Engineer: The target is a DUF4214 domain-containing protein from Massilia: MERIAFADQAVALDIDGVAAQAYRIYRAAFDRTPDLAGLGYWIDRLDHDASLRDIAAGFAGSKEFADLYGSAPGNADIVLRLYHNILHREPDAGGYAYWVGILDNKQATLPYVLAFFSDSPENQDGVAALIGNGIVYTPYGG

The starting antibody Fv, with heavy (HC) and light (LC) chains each numbered sequentially, is: VH: EVQLVESGGGLIQPGGSLRLSCVVSGFTLSNYFMSWIRQAPGKGLEWVSVIFDGGSTSYADSVKGRFTISRDSSQNTLYLQMNSLRAEDTAVYYCARDVRYLDAWGQGTLVTVSS VL: DIQMTQSPSPLSASVGDRVTITCQASQDIGKYLNWYQQKPGKAPKLLIHDASKLQAGVPSRFSGSGSGTDFTFTISSLQPEDIATYYCQQGYTLLLTFGGGTKVEIK

The predicted pose of the binder on its target:
Amino acid sequence: MERIAFADQAVALDIDGVAAQAYRIYRAAFDRTPDLAGLGYWIDRLDHDASLRDIAAGFAGSKEFADLYGSAPGNADIVLRLYHNILHREPDAGGYAYWVGILDNKQATLPYVLAFFSDSPENQDGVAALIGNGIVYTPYGG
Amino acid sequence: EVQLVESGGGLIQPGGSLRLSCVVSGFTLSNYFMSWIRQAPGKGLEWVSVIFDGGSTSYADSVKGRFTISRDSSQNTLYLQMNSLRAEDTAVYYCARDVRYLDAWGQGTLVTVSS
Amino acid sequence: DIQMTQSPSPLSASVGDRVTITCQASQDIGKYLNWYQQKPGKAPKLLIHDASKLQAGVPSRFSGSGSGTDFTFTISSLQPEDIATYYCQQGYTLLLTFGGGTKVEIK
Repeated sequence: MERIAFADQAVALDIDGVAAQAYRIYRAAFDRTPDLAGLGYWIDRLDHDASLRDIAAGFAGSKEFADLYGSAPGNADIVLRLYHNILHREPDAGGYAYWVGILDNKQATLPYVLAFFSDSPENQDGVAALIGNGIVYTPYGG
Repeated sequence: EVQLVESGGGLIQPGGSLRLSCVVSGFTLSNYFMSWIRQAPGKGLEWVSVIFDGGSTSYADSVKGRFTISRDSSQNTLYLQMNSLRAEDTAVYYCARDVRYLDAWGQGTLVTVSS
Repeated sequence: DIQMTQSPSPLSASVGDRVTITCQASQDIGKYLNWYQQKPGKAPKLLIHDASKLQAGVPSRFSGSGSGTDFTFTISSLQPEDIATYYCQQGYTLLLTFGGGTKVEIK
């Protein structure tokens, strides 16, 4: 699976690759279809030397994320919104308590949990139809 | 490029103490879980300890109470303080970057606990 | 604790053979199963994460599959450089556990 380059856009065909990871976490973080330029930037980061965790920190620290999740949300509220915005369902009582506990006990931070939800098999299955024909993006830097 | 370099291993008598260091580069230490993994001569891999990106820590039962994991984010260095060492702690000790799978490893440092 | 059982151990095969290693978890771990290669005298190297996702630069002759409790690691055509010990490791909990390892030798 590979990338197809055009004059002003590219298409990534591998739904198991880094472009798909960028698409999923962008959509997960902002609860919207990624814009082509923004997606291109994060694909470039993952292509070079950033990990999904680095990307997640970038999204979690952004103004758009703060506007969506609040400037100082509690951990319970964060987890509920992650289930709603990423998995599009209510959490079960066990899952809810688990992730709230993970955050409260400082076992993980929000960027880690965001990356986990975005890269989960459940979210991958939920996004598969959206990206099955390829992921269009504007290449960063050219 | 991601690099992890362990140091501080050596020969120590039972009951002694050592502090292992793992200097990292190419990533921000506090954004990741960091784990220590050990391998006794001729044996398999054994998880020892983790420090989570949120700062809390966990330990394998075999080392709990004797070993302490810590980090200095300003120096990009992970530590393992090993006290009350026993012969069964003899192993190569690896540090690894941990995202519930270990995607980057150091080359290891040998700790030998022997009279 | 989640126990991980690997088989076979050890394994001898010829160059060009299809090699299959299995890993069984003591409980349902979804797809959170990872595979490592350790060559003699070297640190382990991650090959596959989350059952089937190849790390960048890993040759396509390596593959993984499975979910739940039963997982399979396959080398489609064994090469001399694949002599190593292979470990599975569960990532379902934040506290990792490894299988006992499978040493692959050329006969």

Analyst: All structures and effects on binding here are a model's predictions, not measurements.

Engineer: HC Tyr32 hydrogen-bonds to target Ser51 and packs against Arg53; HC Gly55 grazes target Lys106. Is binding impaired by HC Tyr32Arg/Gly55Asp?

Analyst: Yes, predicted binding is impaired, and no reliable pose emerges. Arginine beside target Arg53 may be repelled.

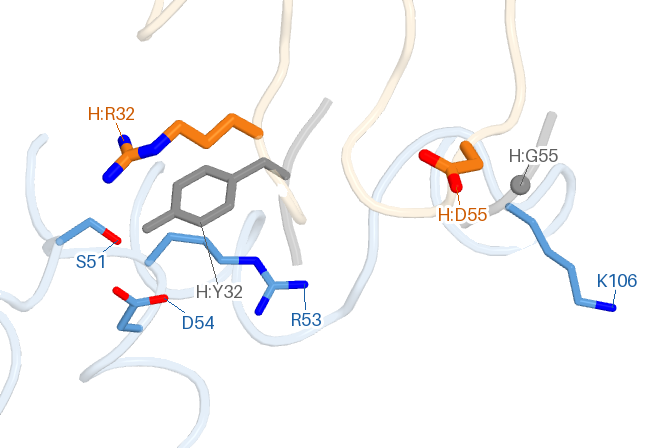
HC Tyr32Arg/Gly55Asp near target Ser51, Arg53 and Lys106, with old side chains gray, new ones orange and target residues blue. Here and below, any dashes link polar atoms that lie close in one sampled model; the text goes by what most predictions agree on, which may be fewer bonds.

Engineer: HC Asn31 brushes target Arg53 and Asp54; HC Phe52 rests on target Gln107. Where does HC Asn31Tyr/Phe52Asp land relative to the running best?

Analyst: Far below it in the predictions, with placement uncertain. Trading a packing ring for a charge could be costly, as could bulk at HC 31.

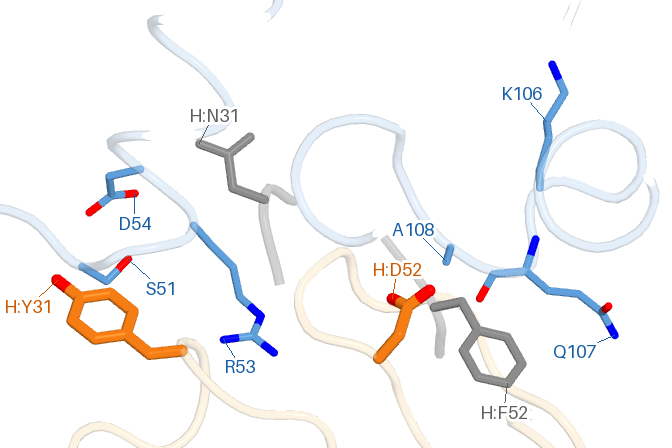
HC Asn31Tyr/Phe52Asp near target Arg53, Asp54 and Gln107.

Engineer: HC Gly54 skims target Lys106 and Thr109; LC Leu94 contacts target Ile102. Does HC Gly54Leu with LC Leu94Tyr improve binding?

Analyst: No, computed binding declines, without a dependable pose. Either larger residue might crowd the interface.

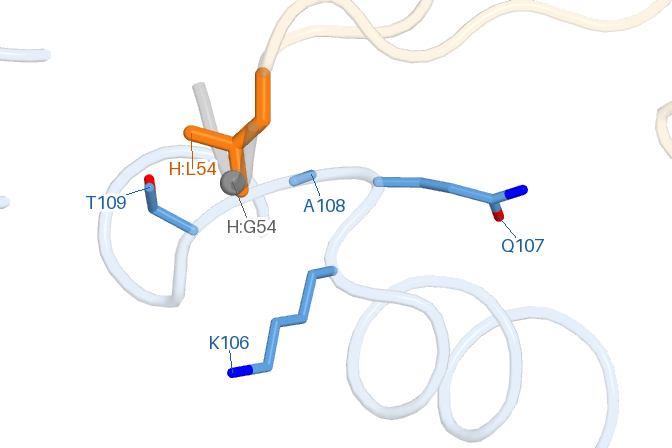
HC Gly54Leu near target Lys106 and Thr109.

Engineer: HC Ser56 hydrogen-bonds to target Lys106's backbone. Changing it alongside HC Tyr32 and Phe52, would binding be better or worse after HC Tyr32Phe/Phe52Leu/Ser56Glu?

Analyst: Much worse, the model suggests, and the pose is unresolved. Phenylalanine cannot hydrogen-bond to target Ser51, though that is only one suspect.

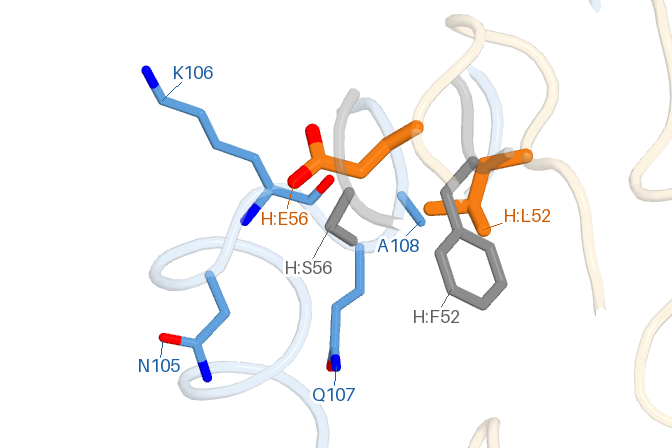
HC Phe52Leu/Ser56Glu near target Lys106 and Gln107.

Engineer: HC Val99 touches target Arg53; LC Tyr32 lies against target Phe116 and Pro121. What's the verdict on HC Val99Leu with LC Tyr32Leu?

Analyst: Unfavorable: far weaker predicted binding, with no trustworthy pose. That target patch may prefer a flat ring to leucine.

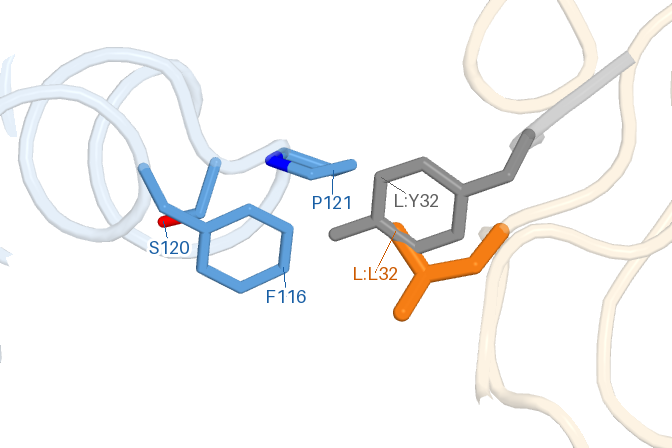
LC Tyr32Leu near target Phe116, Ser120 and Pro121.

Engineer: HC Phe33 packs against target Gln107, Ala108 and Tyr112, and HC Phe52 against Gln107. Is binding impaired by HC Phe33Leu/Phe52Asn?

Analyst: No, it's predicted to be preserved, so the starting design stays. HC Leu33 keeps only target Tyr112, while HC Asn52 hydrogen-bonds to the backbone of target Lys106 and Gln107. Those bonds may offset lost contacts, including HC Tyr32's.

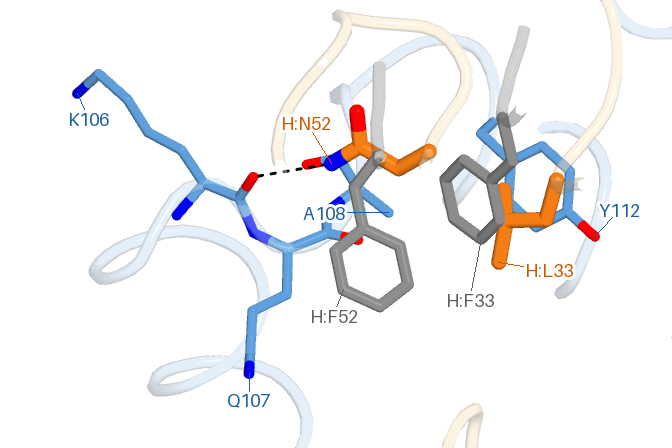
HC Phe33Leu/Phe52Asn near target Lys106, Gln107 and Tyr112.

Engineer: HC Phe52, Ser56 and Val99 meet target Gln107, Lys106 and Arg53, respectively. Where does HC Phe52Tyr/Ser56Ala/Val99Asp land?

Analyst: Above the running best, by prediction, and it takes over. HC Tyr52 still rests on target Gln107; HC Ala56 packs against target Lys106 and Gln107, bonding backbone to backbone with Lys106. HC Asp99 forms a salt bridge with target Arg53. Charge pairing plausibly helps, but no substitution is isolated.

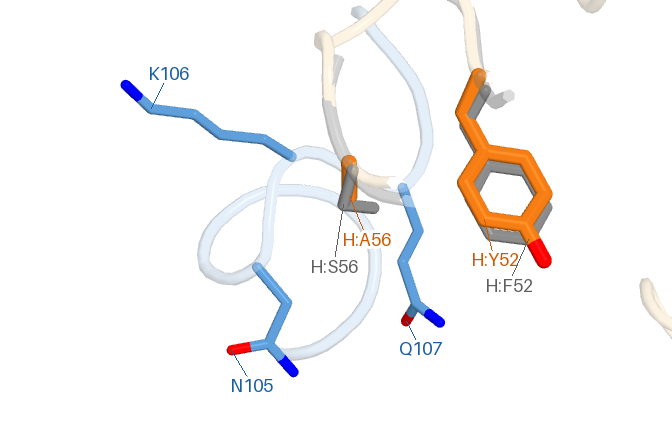
HC Phe52Tyr/Ser56Ala near target Lys106 and Gln107.

Engineer: HC Tyr32 now hydrogen-bonds to target Ser51 and Asp54. Changing it along with the new Tyr52 and Asp99, does HC Tyr32Ser/Tyr52Phe/Asp99Glu improve binding?

Analyst: No, modelled binding declines sharply. HC Phe52 and Glu99 keep their predecessors' contacts, but HC Ser32 loses both bonds and hardly reaches target Arg53. Serine is probably too short.

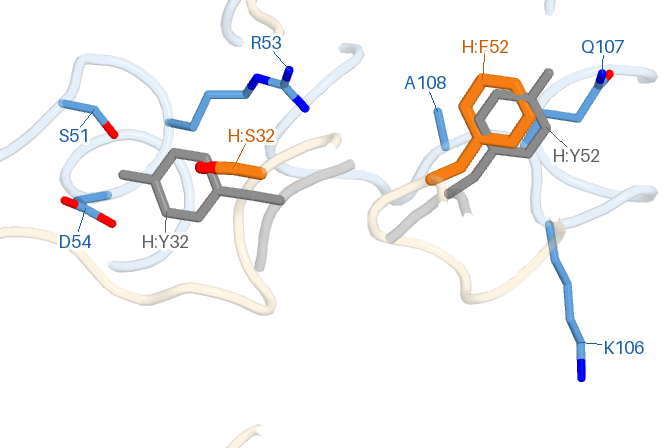
HC Tyr32Ser/Tyr52Phe near target Ser51, Arg53, Asp54 and Gln107.

Engineer: Beside HC Tyr32, Phe33 currently contacts target Ala108 and Tyr112. Would binding be better or worse after HC Tyr32His/Phe33Leu?

Analyst: Better, as computed, and both substitutions carry forward. HC His32 retains the bond to target Ser51 and packing on Arg53, as suits a polar ring; HC Leu33 touches target Tyr112. The pose shifts, bringing HC Asn31 to bond with target Asp54, so the gain may reflect overall fit.

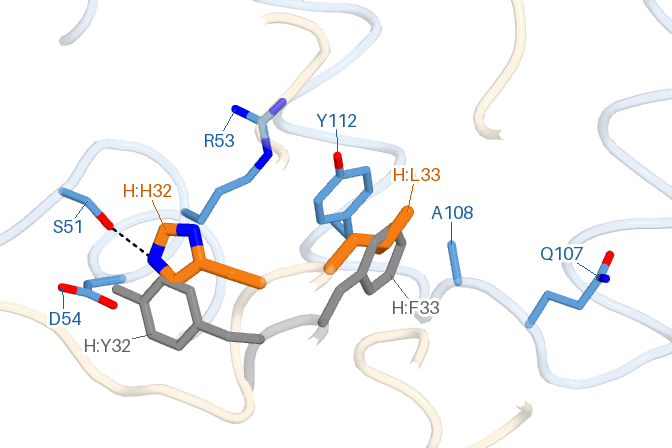
HC Tyr32His/Phe33Leu near target Ser51, Arg53 and Tyr112.

Engineer: HC Asn31 also packs against target Arg53, and HC Tyr52 against Gln107. What's the verdict on HC Asn31Gln/Tyr52Ser?

Analyst: Unfavorable: weaker expected binding. HC Ser52 bonds to target Lys106's backbone, but HC Gln31 loses the bond to target Asp54 and makes only glancing contacts. The longer amide may fit poorly.

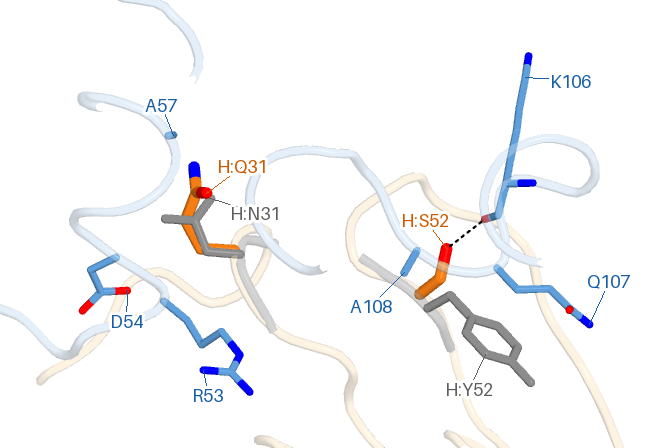
HC Asn31Gln/Tyr52Ser near target Arg53, Asp54, Lys106 and Gln107.

Engineer: HC Asn31 and His32 bond to target Asp54 and Ser51; HC Ser58 grazes target Gln107. Is binding impaired by HC Asn31Glu/His32Arg/Ser58Asp?

Analyst: Yes, severely in the model, with no credible pose. Like charges may clash: HC Glu31 with target Asp54, and HC Arg32 with target Arg53.

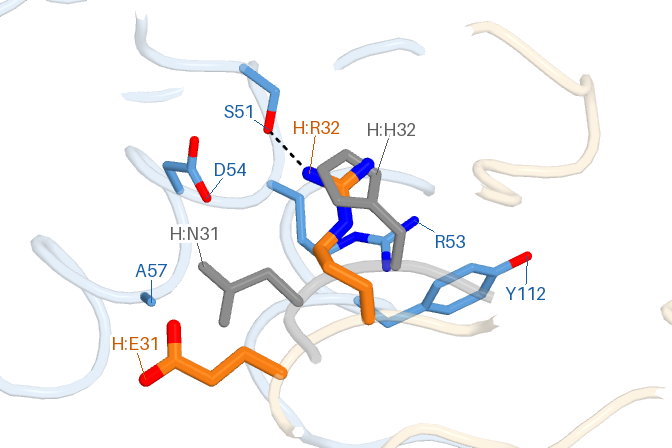
HC Asn31Glu/His32Arg near target Ser51, Arg53 and Asp54.

Engineer: HC Thr28's backbone bonds to target Asp54; LC Thr93 contacts target Tyr98. Where does HC Thr28Asp with LC Thr93Gln land?

Analyst: Above the running best in predicted binding, so both are kept. HC Asp28 scarcely touches target Asp54, LC Gln93 stays against target Tyr98, and HC Asp99 gains a hydrogen bond to target Tyr112. These contacts don't clearly explain the improvement.

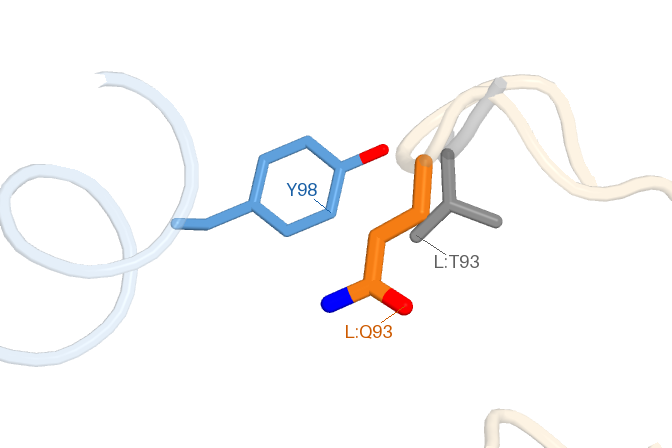
LC Thr93Gln beside target Tyr98.

Engineer: HC Leu33 contacts target Tyr112; LC Tyr32 covers target Phe116, Ser120 and Pro121. Does HC Leu33Lys with LC Tyr32His improve binding?

Analyst: Yes, computed binding improves, making this the running best. Both new residues keep the same partners, presumably because lysine's hydrocarbon stem and histidine's ring can still pack. HC Asp99 loses its salt bridge but now packs against target Tyr112. The source of the gain is unclear.

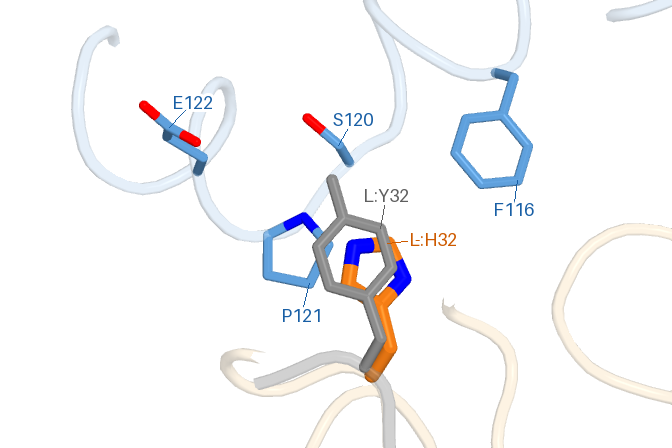
LC Tyr32His near target Phe116, Ser120 and Pro121.

Engineer: HC Tyr52 rests on target Gln107; LC Asp50 touches target Pro121 and bonds to Gln124. Would binding be better or worse after HC Tyr52Gln with LC Asp50Glu?

Analyst: Far worse, the predictions say, with no convincing pose. The longer acid might misplace that bond, or glutamine might replace the ring poorly.

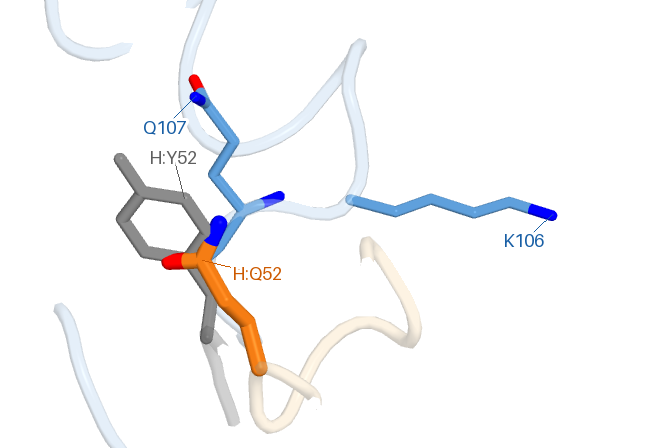
HC Tyr52Gln near target Lys106 and Gln107.

Engineer: HC Lys33 and Asp99 both contact target Tyr112, Asp99 also hydrogen-bonding to it and touching target Arg53. What's the verdict on HC Lys33Leu/Asp99Asn?

Analyst: Indifferent: no real predicted change, and the running best stands. HC Leu33 retains target Tyr112, which HC Asn99 only brushes. A new salt bridge between HC Asp53 and target Arg53 may compensate.

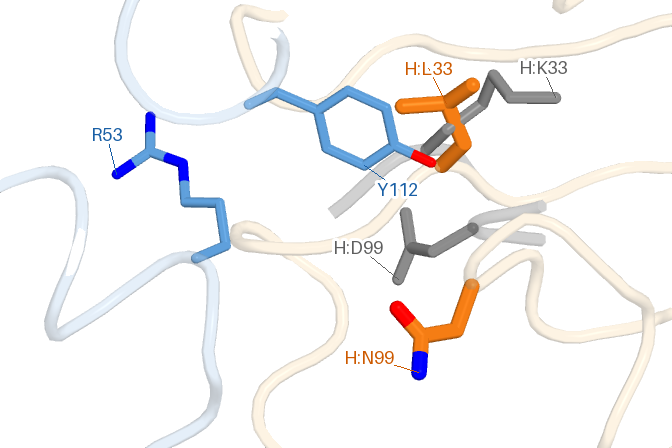
HC Lys33Leu/Asp99Asn near target Arg53 and Tyr112.

Engineer: LC Leu94 nestles against target Trp99, Ile102 and Phe116, its backbone bonding to Tyr98. With HC Tyr52 still on target Gln107, is binding impaired by HC Tyr52Trp with LC Leu94Phe?

Analyst: Yes, predicted binding is badly impaired, and the pose is uncertain. Either larger side chain may overfill its site.

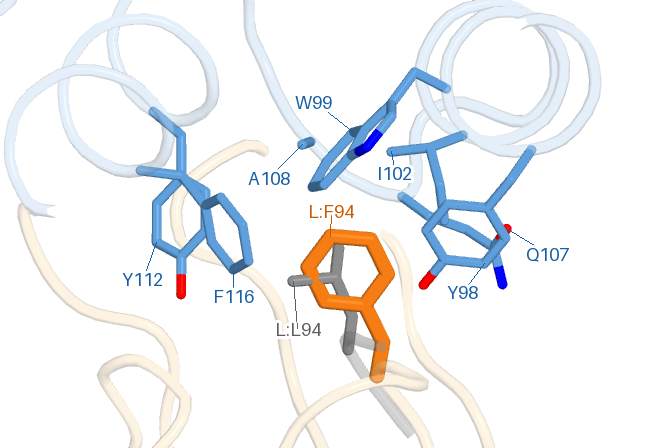
LC Leu94Phe, laid onto the earlier design's pose, near target Trp99, Ile102 and Phe116.

Engineer: Which design is best overall?

Analyst: The mutant carrying HC Thr28Asp/Tyr32His/Phe33Lys/Phe52Tyr/Ser56Ala/Val99Asp and LC Tyr32His/Thr93Gln, predicted to bind far better than the start, with a confidently modelled interface: VH: EVQLVESGGGLIQPGGSLRLSCVVSGFDLSNHKMSWIRQAPGKGLEWVSVIYDGGATSYADSVKGRFTISRDSSQNTLYLQMNSLRAEDTAVYYCARDDRYLDAWGQGTLVTVSS VL: DIQMTQSPSPLSASVGDRVTITCQASQDIGKHLNWYQQKPGKAPKLLIHDASKLQAGVPSRFSGSGSGTDFTFTISSLQPEDIATYYCQQGYQLLLTFGGGTKVEIK

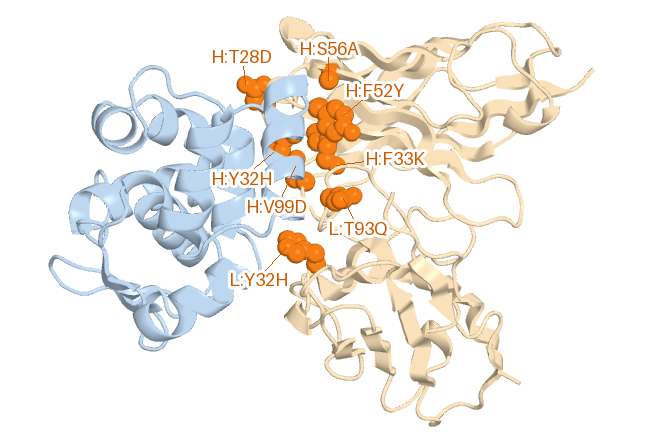
The final complex, target pale blue and binder pale orange, with side chains changed from the start as orange spheres.

Engineer: What does this target want from a binder?

Analyst: Around target Ser51, Arg53 and Asp54, the predictions favor asparagine at HC 31 and a hydrogen-bonding ring at HC 32. Target Tyr112 accepts lysine or leucine at HC 33 and a short polar residue at HC 99. Along target Lys106 to Thr109, the favored set is HC Tyr52, Asp53 and a small residue at HC 56.

The predictions also favor a ring at LC 32 over target Phe116 and Pro121, LC Gln93 against target Tyr98, and LC Leu94 in the hydrophobic patch. The final model pairs HC Arg100, LC Lys31 and LC Lys53 with target Asp119, Asp125 and Asp16, respectively, though none of those was varied.

They disfavor arginine or serine at HC 32, larger residues at HC 31 and aromatics at LC 94. Every mutant combined substitutions, so each single-position preference remains an inference.